Sequence changes in a minibinder against a rust fungus RlpA-like protein

The surface covered by the binder is a run of largely hydrophobic strands, edged by loops that carry aromatic and polar side chains. It belongs to an RlpA-like double-psi beta-barrel protein from Puccinia graminis f. sp. tritici, the wheat stem rust fungus. All structures and outcomes here are computed predictions, and none has been tested experimentally.

The target sequence is MYGRFLVTCLLIMTSNAWCSAIRRHFSHRSRNYASGEARYYEVATGAQTACGGYHTSSQAICAAGASVFGQGHRCGKSLVIYYGSKHVVCILDDKCPSCAGDSLDLSPAVFKALAPLSQGVLQVHWQFV

The 72-residue starting binder is MKVLRLKIKYKGKEKELLVFKPYEDPKGNKPTPVFIAKYKGKYTLLSPKEIIKYLKKNYPKEYEEVKKFLKA

Predicted structure:
Amino acid sequence: MYGRFLVTCLLIMTSNAWCSAIRRHFSHRSRNYASGEARYYEVATGAQTACGGYHTSSQAICAAGASVFGQGHRCGKSLVIYYGSKHVVCILDDKCPSCAGDSLDLSPAVFKALAPLSQGVLQVHWQFV
Amino acid sequence: MKVLRLKIKYKGKEKELLVFKPYEDPKGNKPTPVFIAKYKGKYTLLSPKEIIKYLKKNYPKEYEEVKKFLKA
């Protein structure tokens, strides 16, 4: 008897004035993991990376697409990457212009921690630390 | 994810040891910790078994700090 009447009133009030406040909170908690493809790339090109470094293929670094990389404010941030039962961490150091969405380009050392290089492309989940 | 940073001498150089405690993976499994050595802007993945053995022998205070960090 009591719950039907009170629940209807609360839902109406919530859907009217307070929905915008609730929507703001939902955007913060909608996603724990990014998903995309992970490839590997030649790191030791002699060219400076987008974050200003010069690195080798044995280092724990990675590159991301333009939207993930941002304007450089994410340089030096760590990513944890999951592939099957494996995981690894890399330091974001470069922009990958060919990376669509949440796809990554990994140093060979980082890629090899997840799978043999011969696999070429991995489907991964990842998040910033 | 939490990150612990320590200063150690490792393989003849003073390095920053980064210890990562990952959250559960997307399937809910608890992943093992990841260890990275930072030296002069270079980042090197370390074998967890090798670095833990090294800390236990040479850096017993830091080893206890790592154990506490990973249990928290």
């Amino acid at each position: 008897m009591y719950g039907r009447f009170l629940v209807t009133c609360l839902l109406i009030m919530t859907s009217n004035a307070w929905c915008s406040a609730i929507r703001r909170h939902f955007s913060h908690r909608s996603r724990n993991y990014a998903s995309g493809e992970a490839r590997y790339y030649e790191v030791a090109t002699g060219a400076q990376t987008a974050c200003g470094g010069y690195h080798t293929s044995s280092q724990a670094i990675c590159a991301a697409g333009a939207s993930v990389f941002g304007q450089g404010h994410r340089c030096g941030k760590s990513l944890v990457i999951y592939y099957g039962s494996k995981h690894v961490v890399c330091i974001l150091d470069d922009k990958c212009p060919s990376c669509a969405g949440d796809s990554l380009d990994l140093s060979p050392a980082v890629f090899k921690a997840l799978a043999p290089l011969s696999q070429g492309v991995l489907q991964v989940h990842w998040q910033f630390v | 994810m939490k990150v612990l940073r320590l200063k150690i001498k490792y393989k003849g150089k003073e390095k920053e040891l980064l210890v990562f405690k990952p959250y559960e993976d997307p399937k809910g499994n608890k992943p093992t910790p990841v260890f990275i050595a930072k030296y002069k802007g270079k980042y090197t993945l370390l074998s967890p078994k090798e670095i833990i053995k090294y800390l236990k022998k040479n850096y017993p205070k830091e080893y206890e700090e790592v154990k506490k960090f990973l249990k928290a």

At the start, binder F20, V34 and I36, on the second and third strands, gather around target V89. The binder loop between those strands runs over target Y33, Y82 and H87. On the binder's fourth strand, Y43 forms a main-chain hydrogen bond with target A60, and L45 lies against target A60 and V88. Each variant is compared with the parent sequence, meaning the best design up to that point, and mutations are always in the binder.

1. Changing K to E at position 2 decreases the binder's predicted affinity for the target. Neither side chain keeps a steady contact from this loop position, although the hydrogen bond from the backbone of binder Y23 to target Y82 disappears. The charge reversal may act indirectly, but the local contacts offer no explanation. The parent sequence stays.

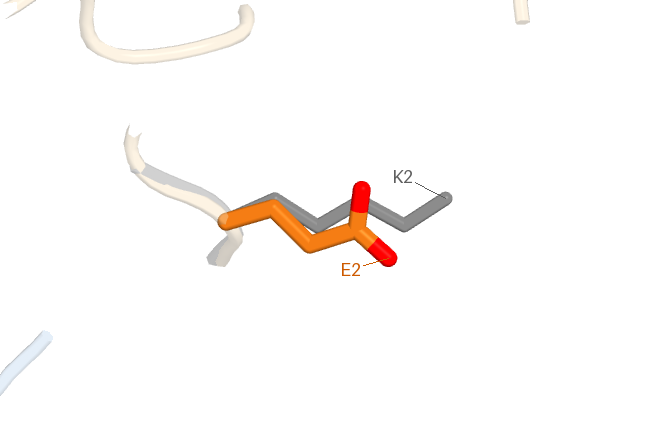
K to E at position 2, with the old side chain gray and the new one orange; target residues, blue in these close-ups, are too distant to be drawn here. Each close-up shows one of several predicted models, with close polar atoms joined by dashes; a bond that most other predictions lack is treated as absent in the text.

2. Combining F to L at position 20, I to S at 36 and Y to F at 43 is a large predicted loss for binding. The model cannot place this variant reliably. In the parent sequence, F20 and I36 both touch target V89, while Y43 meets target A60 and I91. Shrinking two of the side chains around V89, and making one polar, plausibly strips that valine of its cover, though the three effects cannot be separated.

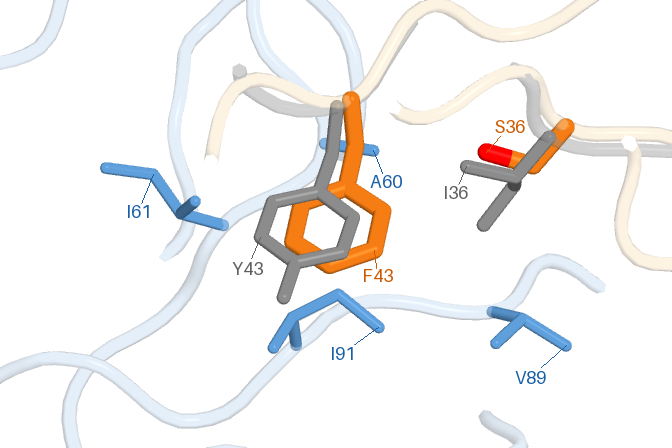
Y to F at 43 and I to S at 36, laid onto the earlier design's pose, with target A60, I61, V89 and I91.

3. With K to E at position 42 and Y to M at 43, the binder is expected to associate much less readily than the parent sequence. Yet E42 still lies against target Q59, and M43 keeps both the main-chain bond to target A60 and the contact with target I91. The reversed charge or the missing ring could be responsible; the contacts do not say.

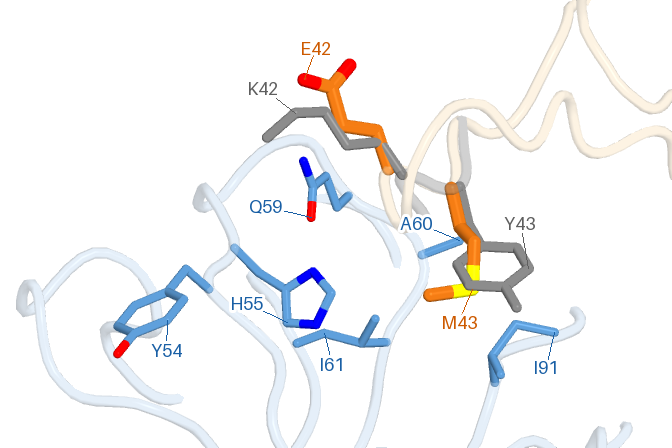
Y to M at 43 and K to E at 42, with target Y54, H55, Q59, A60, I61 and I91.

4. A variant with F to W at position 20, E to R at 24 and Y to F at 43 is predicted to bind far worse. W20 still covers target S78, V89 and V129, and F43 keeps its contacts while adding a backbone hydrogen bond to target Q59. The visible damage is in the loop. R24 only grazes target Y33 and Y82, without the backbone bond that E24 made to Y33. Binder Y23 loses its bond to target Y82, and binder P26 leaves target H125. A disturbed loop is a reasonable suspect, but the other mutations are not cleared.

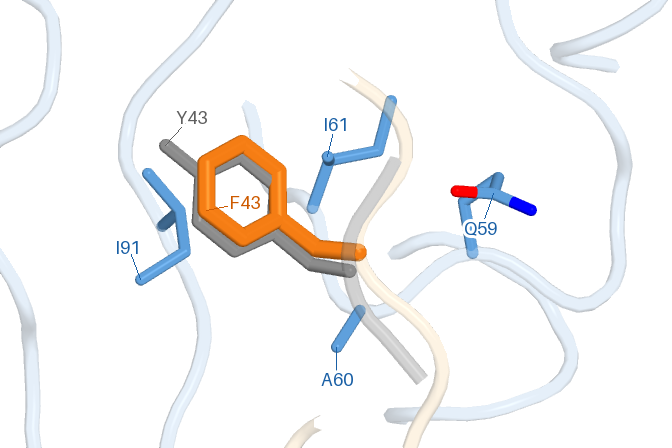
Y to F at 43, with target Q59, A60, I61 and I91.

5. After F to M at position 20, the modelled grip on the target is much looser. The phenylalanine spans target S78, V89 and V129, whereas methionine reaches only V89. Binder M1 also comes off target V80, and the backbone bond to target Y82 passes from binder Y23 to E24. This is a single mutation, so the cost belongs to position 20. A flat, rigid ring seems to cover this patch in a way that a flexible chain cannot.

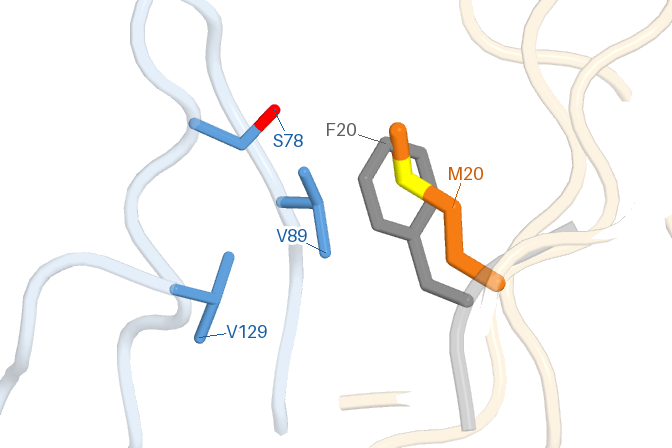
F to M at 20, with target S78, V89 and V129.

6. Together, P to V at position 26, K to R at 42 and L to Y at 45 likely disfavor complex formation. Y45 keeps the leucine's contacts, extends to A109 and V110 on a target helix, and hydrogen-bonds to the backbone of target V89. R42 stays on target Q59, and binder I36 gains target A60. However, V26 holds none of the proline's contacts with target Y33, Y82 and H125, and the bond from binder Y23 to target Y82 goes too. Proline rings sit well against aromatic side chains, and losing that arrangement may outweigh the additions.

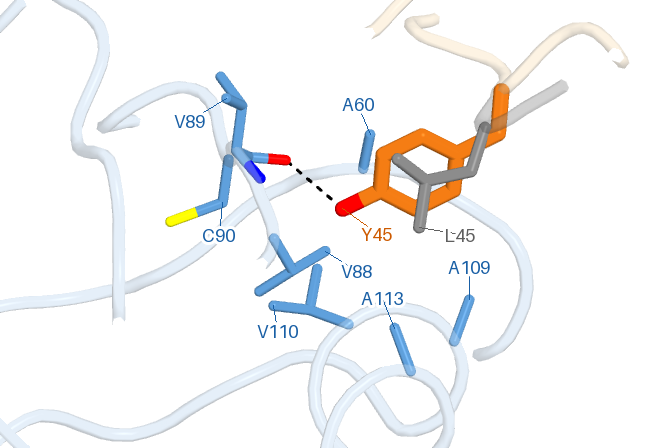
L to Y at 45, with target A60, V88, V89, A109 and V110 among the residues drawn.

7. Changing M to L at position 1, T to Y at 32 and L to N at 45 sharply decreases the computed affinity. No dependable binding geometry emerges. In the parent sequence, M1 touches target V80 and V129, the backbone of T32 bonds to target H87, and L45 rests on target A60 and V88. An amide is probably a poor partner for that last, nonpolar pair, although any of the three mutations could contribute.

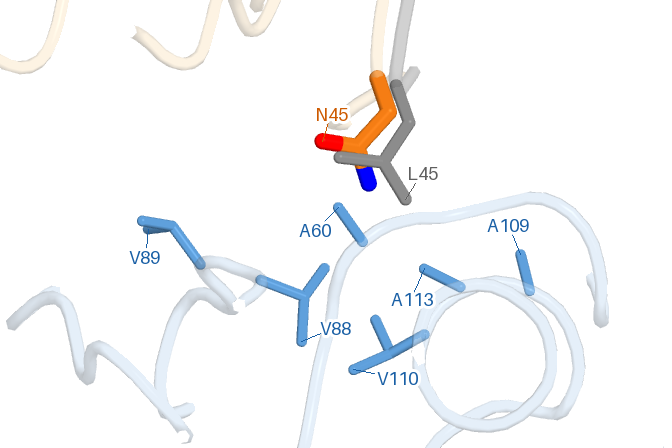
L to N at 45, with target A60, V88, V89, A109, V110 and A113.

8. F to M at position 20 with L to Q at 45 is a large predicted loss for binding. Methionine at 20 is already costly alone, but that variant still has a defined pose and this one does not. The difference suggests that glutamine does further harm, presumably by taking hydrophobic cover away from target A60 and V88.

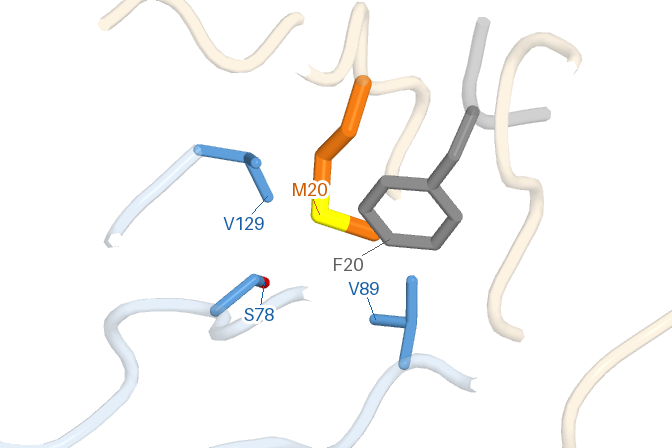
F to M at 20, with target S78, V89 and V129.

9. The variant carrying F to I at position 20, P to K at 31 and Y to I at 43 is expected to associate far less readily. Its position on the target is uncertain, so new contacts cannot be read. It gives up the aromatic rings facing target V89 and I91, along with a proline lying against target Y82 and H87. Isoleucine suits a strand, but may lack the reach of either ring.

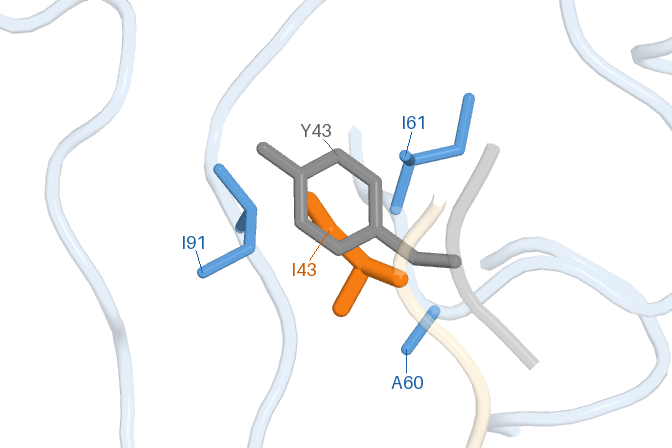
Y to I at 43, with target A60, I61 and I91.

10. With K to P at position 7 and F to Y at 20, the binder is predicted to bind better than the parent sequence. Y20 preserves the ring's contacts with target S78, V89 and V129, and adds a hydrogen bond to S78. A hydroxyl suits a hydrophobic patch with a serine at its edge. Position 7, on the first strand, has no lasting target contact before or after. Tyrosine is therefore the likelier cause, though it is not isolated. Both mutations are carried forward.

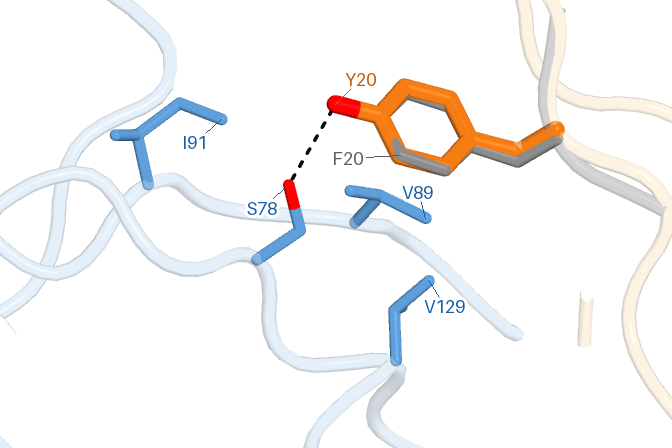
F to Y at 20, with target S78, V89, I91 and V129.

11. Y to L at position 20 leaves the modelled grip much looser than that of the new parent sequence. Leucine touches only target V89, giving up target V129 and both the contact and the hydrogen bond with target S78. Binder K42 also loses a bond to the backbone of target Y54. A new salt bridge between binder E24 and target R31 does not compensate. As with methionine, hydrophobicity alone appears insufficient here.

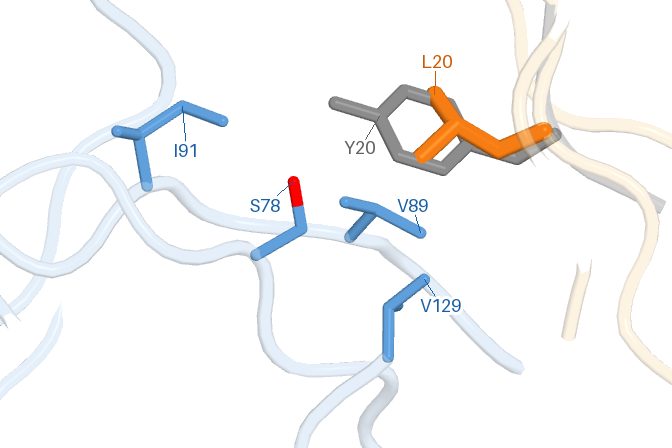
Y to L at 20, with target S78, V89, I91 and V129.

12. The combination of T to P at position 32, I to V at 36 and Y to I at 43 likely disfavors complex formation strongly. The model finds no trustworthy placement. Proline has no backbone NH, which could compromise the bond from position 32 to target H87. Valine offers less surface to target V89, and isoleucine removes the ring beside target I91. Each is a plausible cause.

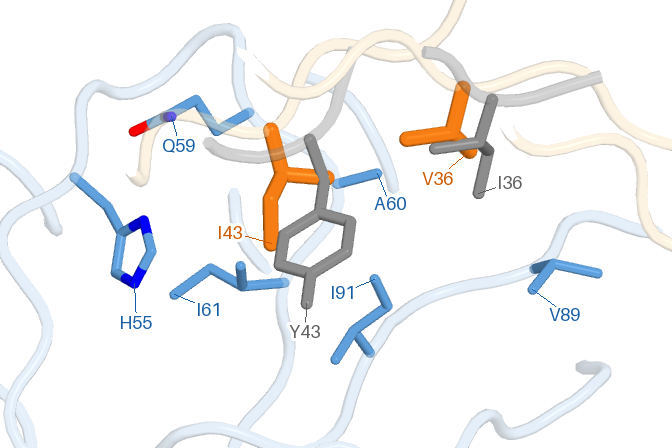
Y to I at 43 and I to V at 36, with target H55, Q59, A60, I61, V89 and I91.

13. Changing Y to V at position 20, G to T at 41 and K to F at 42 decreases the predicted affinity. V20 touches target V89 and V129 but no longer reaches target S78. T41 merely brushes the target loops, and F42 stays on target Q59 without the lysine's bond to the backbone of target Y54. Binder K2 replaces M1 against target V129, and binder D25 gains a backbone bond to target Y33. The two lost side-chain hydrogen bonds may explain the decline, which is milder than with leucine alone at 20 for reasons that remain unclear.

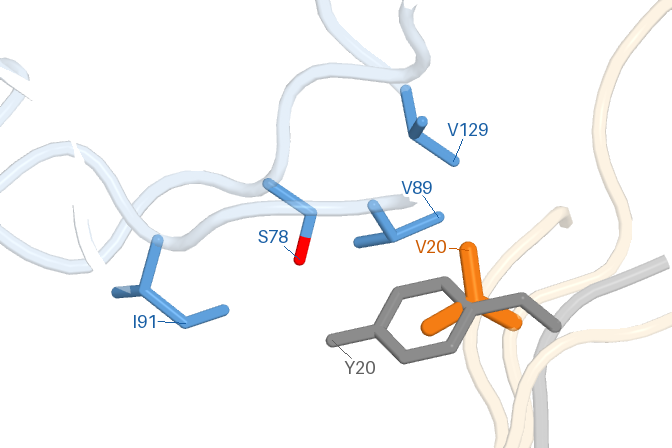
Y to V at 20, with target S78, V89, I91 and V129.

14. Y to H at position 23, P to K at 26 and T to N at 32 add up to a predicted loss for binding. N32 keeps the backbone bond to target H87, but much of the loop lets go. H23 loses the tyrosine's hold on target R31 and Y82, and K26 loses target Y33, Y82 and H125. Between them, binder E24 and D25 release target Y33 and Y82, respectively. This second replacement of P26 again suggests that the proline holds the loop against the aromatic cluster, though neither replacement is made alone.

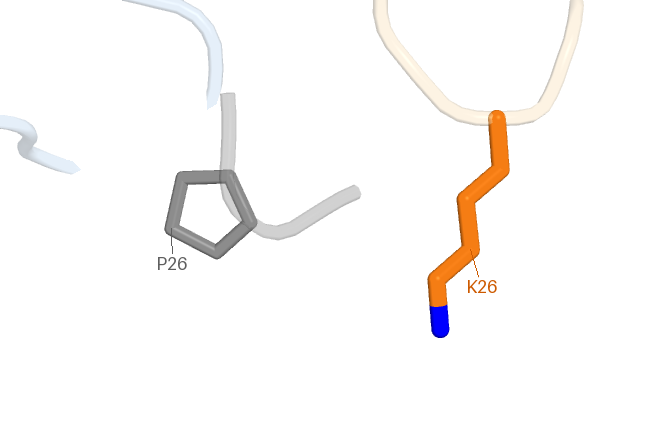
P to K at 26, with the old binder laid onto the new pose and no target residue near enough to be drawn.

15. With P to V at position 31, the binder is expected to associate more readily. Valine lies against target H87, just as proline does in the parent sequence, and binder K42 actually loses its bond to the backbone of target Y54. The contacts do not account for the gain. Valine may fit the histidine more snugly or relax the loop backbone. V31 joins the parent sequence.

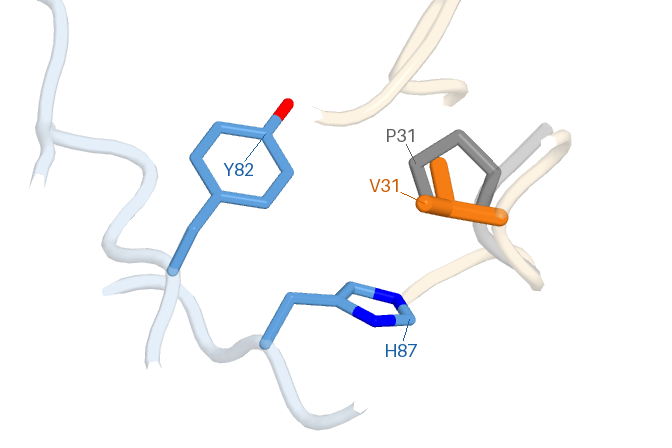
P to V at 31, with target Y82 and H87.

16. A variant with P to W at position 22, Y to M at 43 and L to F at 45 is predicted to bind far worse. The binder shifts on the target. W22 lands on target I61 and I91, whereas the proline lightly touches target Y82 and H87. M43 abandons target A60 and I91 for target V80 and H87, and F45 moves from target A60 and V88 to target V129. Binder M1 and E24 also lose contacts. The new hydrophobic pairings apparently cannot replace the original arrangement and its main-chain bond to target A60.

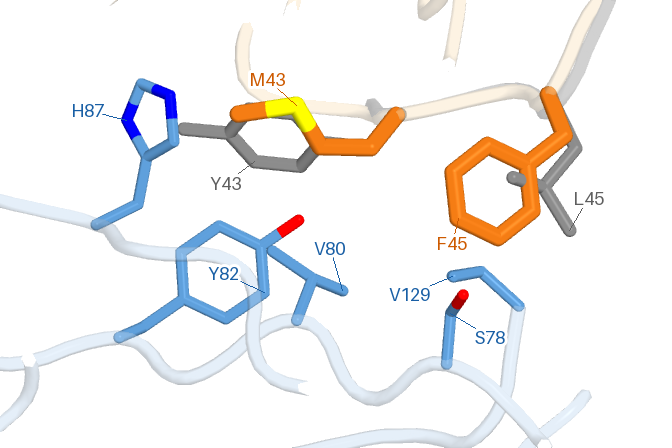
Y to M at 43 and L to F at 45, with the old binder laid onto the new pose, and target S78, V80, Y82, H87 and V129.

17. After Y to P at position 23, T to E at 32 and K to Q at 42, the modelled grip is tighter. Y23 has no steady contact in this parent sequence, whereas P23 rests on target V80 and makes a backbone bond to target Y82; binder M1 and E24 give up those respective contacts. E32 keeps the backbone bond to target H87. Q42 stays on target Q59 and adds hydrogen bonds to target H55 and the backbone of target Y54, as suits an amide that can both donate and accept. A stiffer loop and these bonds may share the credit. All three mutations are kept.

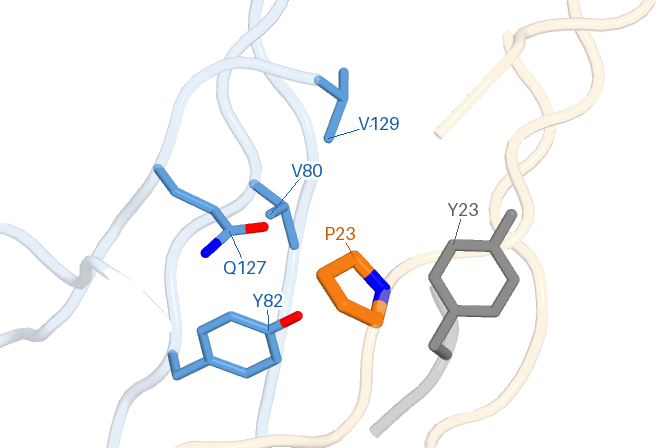
Y to P at 23, with target V80, Y82, Q127 and V129.

Variant 17 is the best design overall, with a confidently modelled interface and predicted binding far better than at the start. It differs from the starting binder by P7, Y20, P23, V31, E32 and Q42.

The final sequence is MKVLRLPIKYKGKEKELLVYKPPEDPKGNKVEPVFIAKYKGQYTLLSPKEIIKYLKKNYPKEYEEVKKFLKA

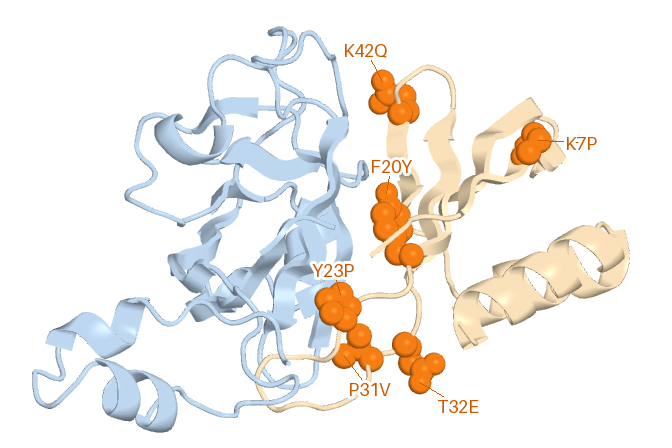
The whole final complex, with the target pale blue, the binder pale orange and the side chains that differ from the start as orange spheres.

The predictions favor a binder that covers target V89 with hydrophobic side chains at positions 20, 34 and 36. Position 20 is the best supported: tyrosine spans target S78, V89 and V129 and bonds to the serine, while methionine and leucine each fare much worse. Along the target's aromatic residues, the predictions favor prolines at 23 and 26, valine at 31, and intact backbone bonds from 23, 24 and 32. The side chain at 32 seems less critical, since threonine, asparagine and glutamate all preserve its bond.

On the fourth strand, the favored set is glutamine at 42 for the polar target loop, tyrosine at 43 beside target A60 and I91, and leucine at 45 against target A60 and V88. Every variant that replaces Y43 is predicted to bind far worse, although each carries other mutations too. The modelling argues against aliphatic side chains at 20, amides at 45, and changes that pull the binder's loop away from target Y33, Y82 and H125.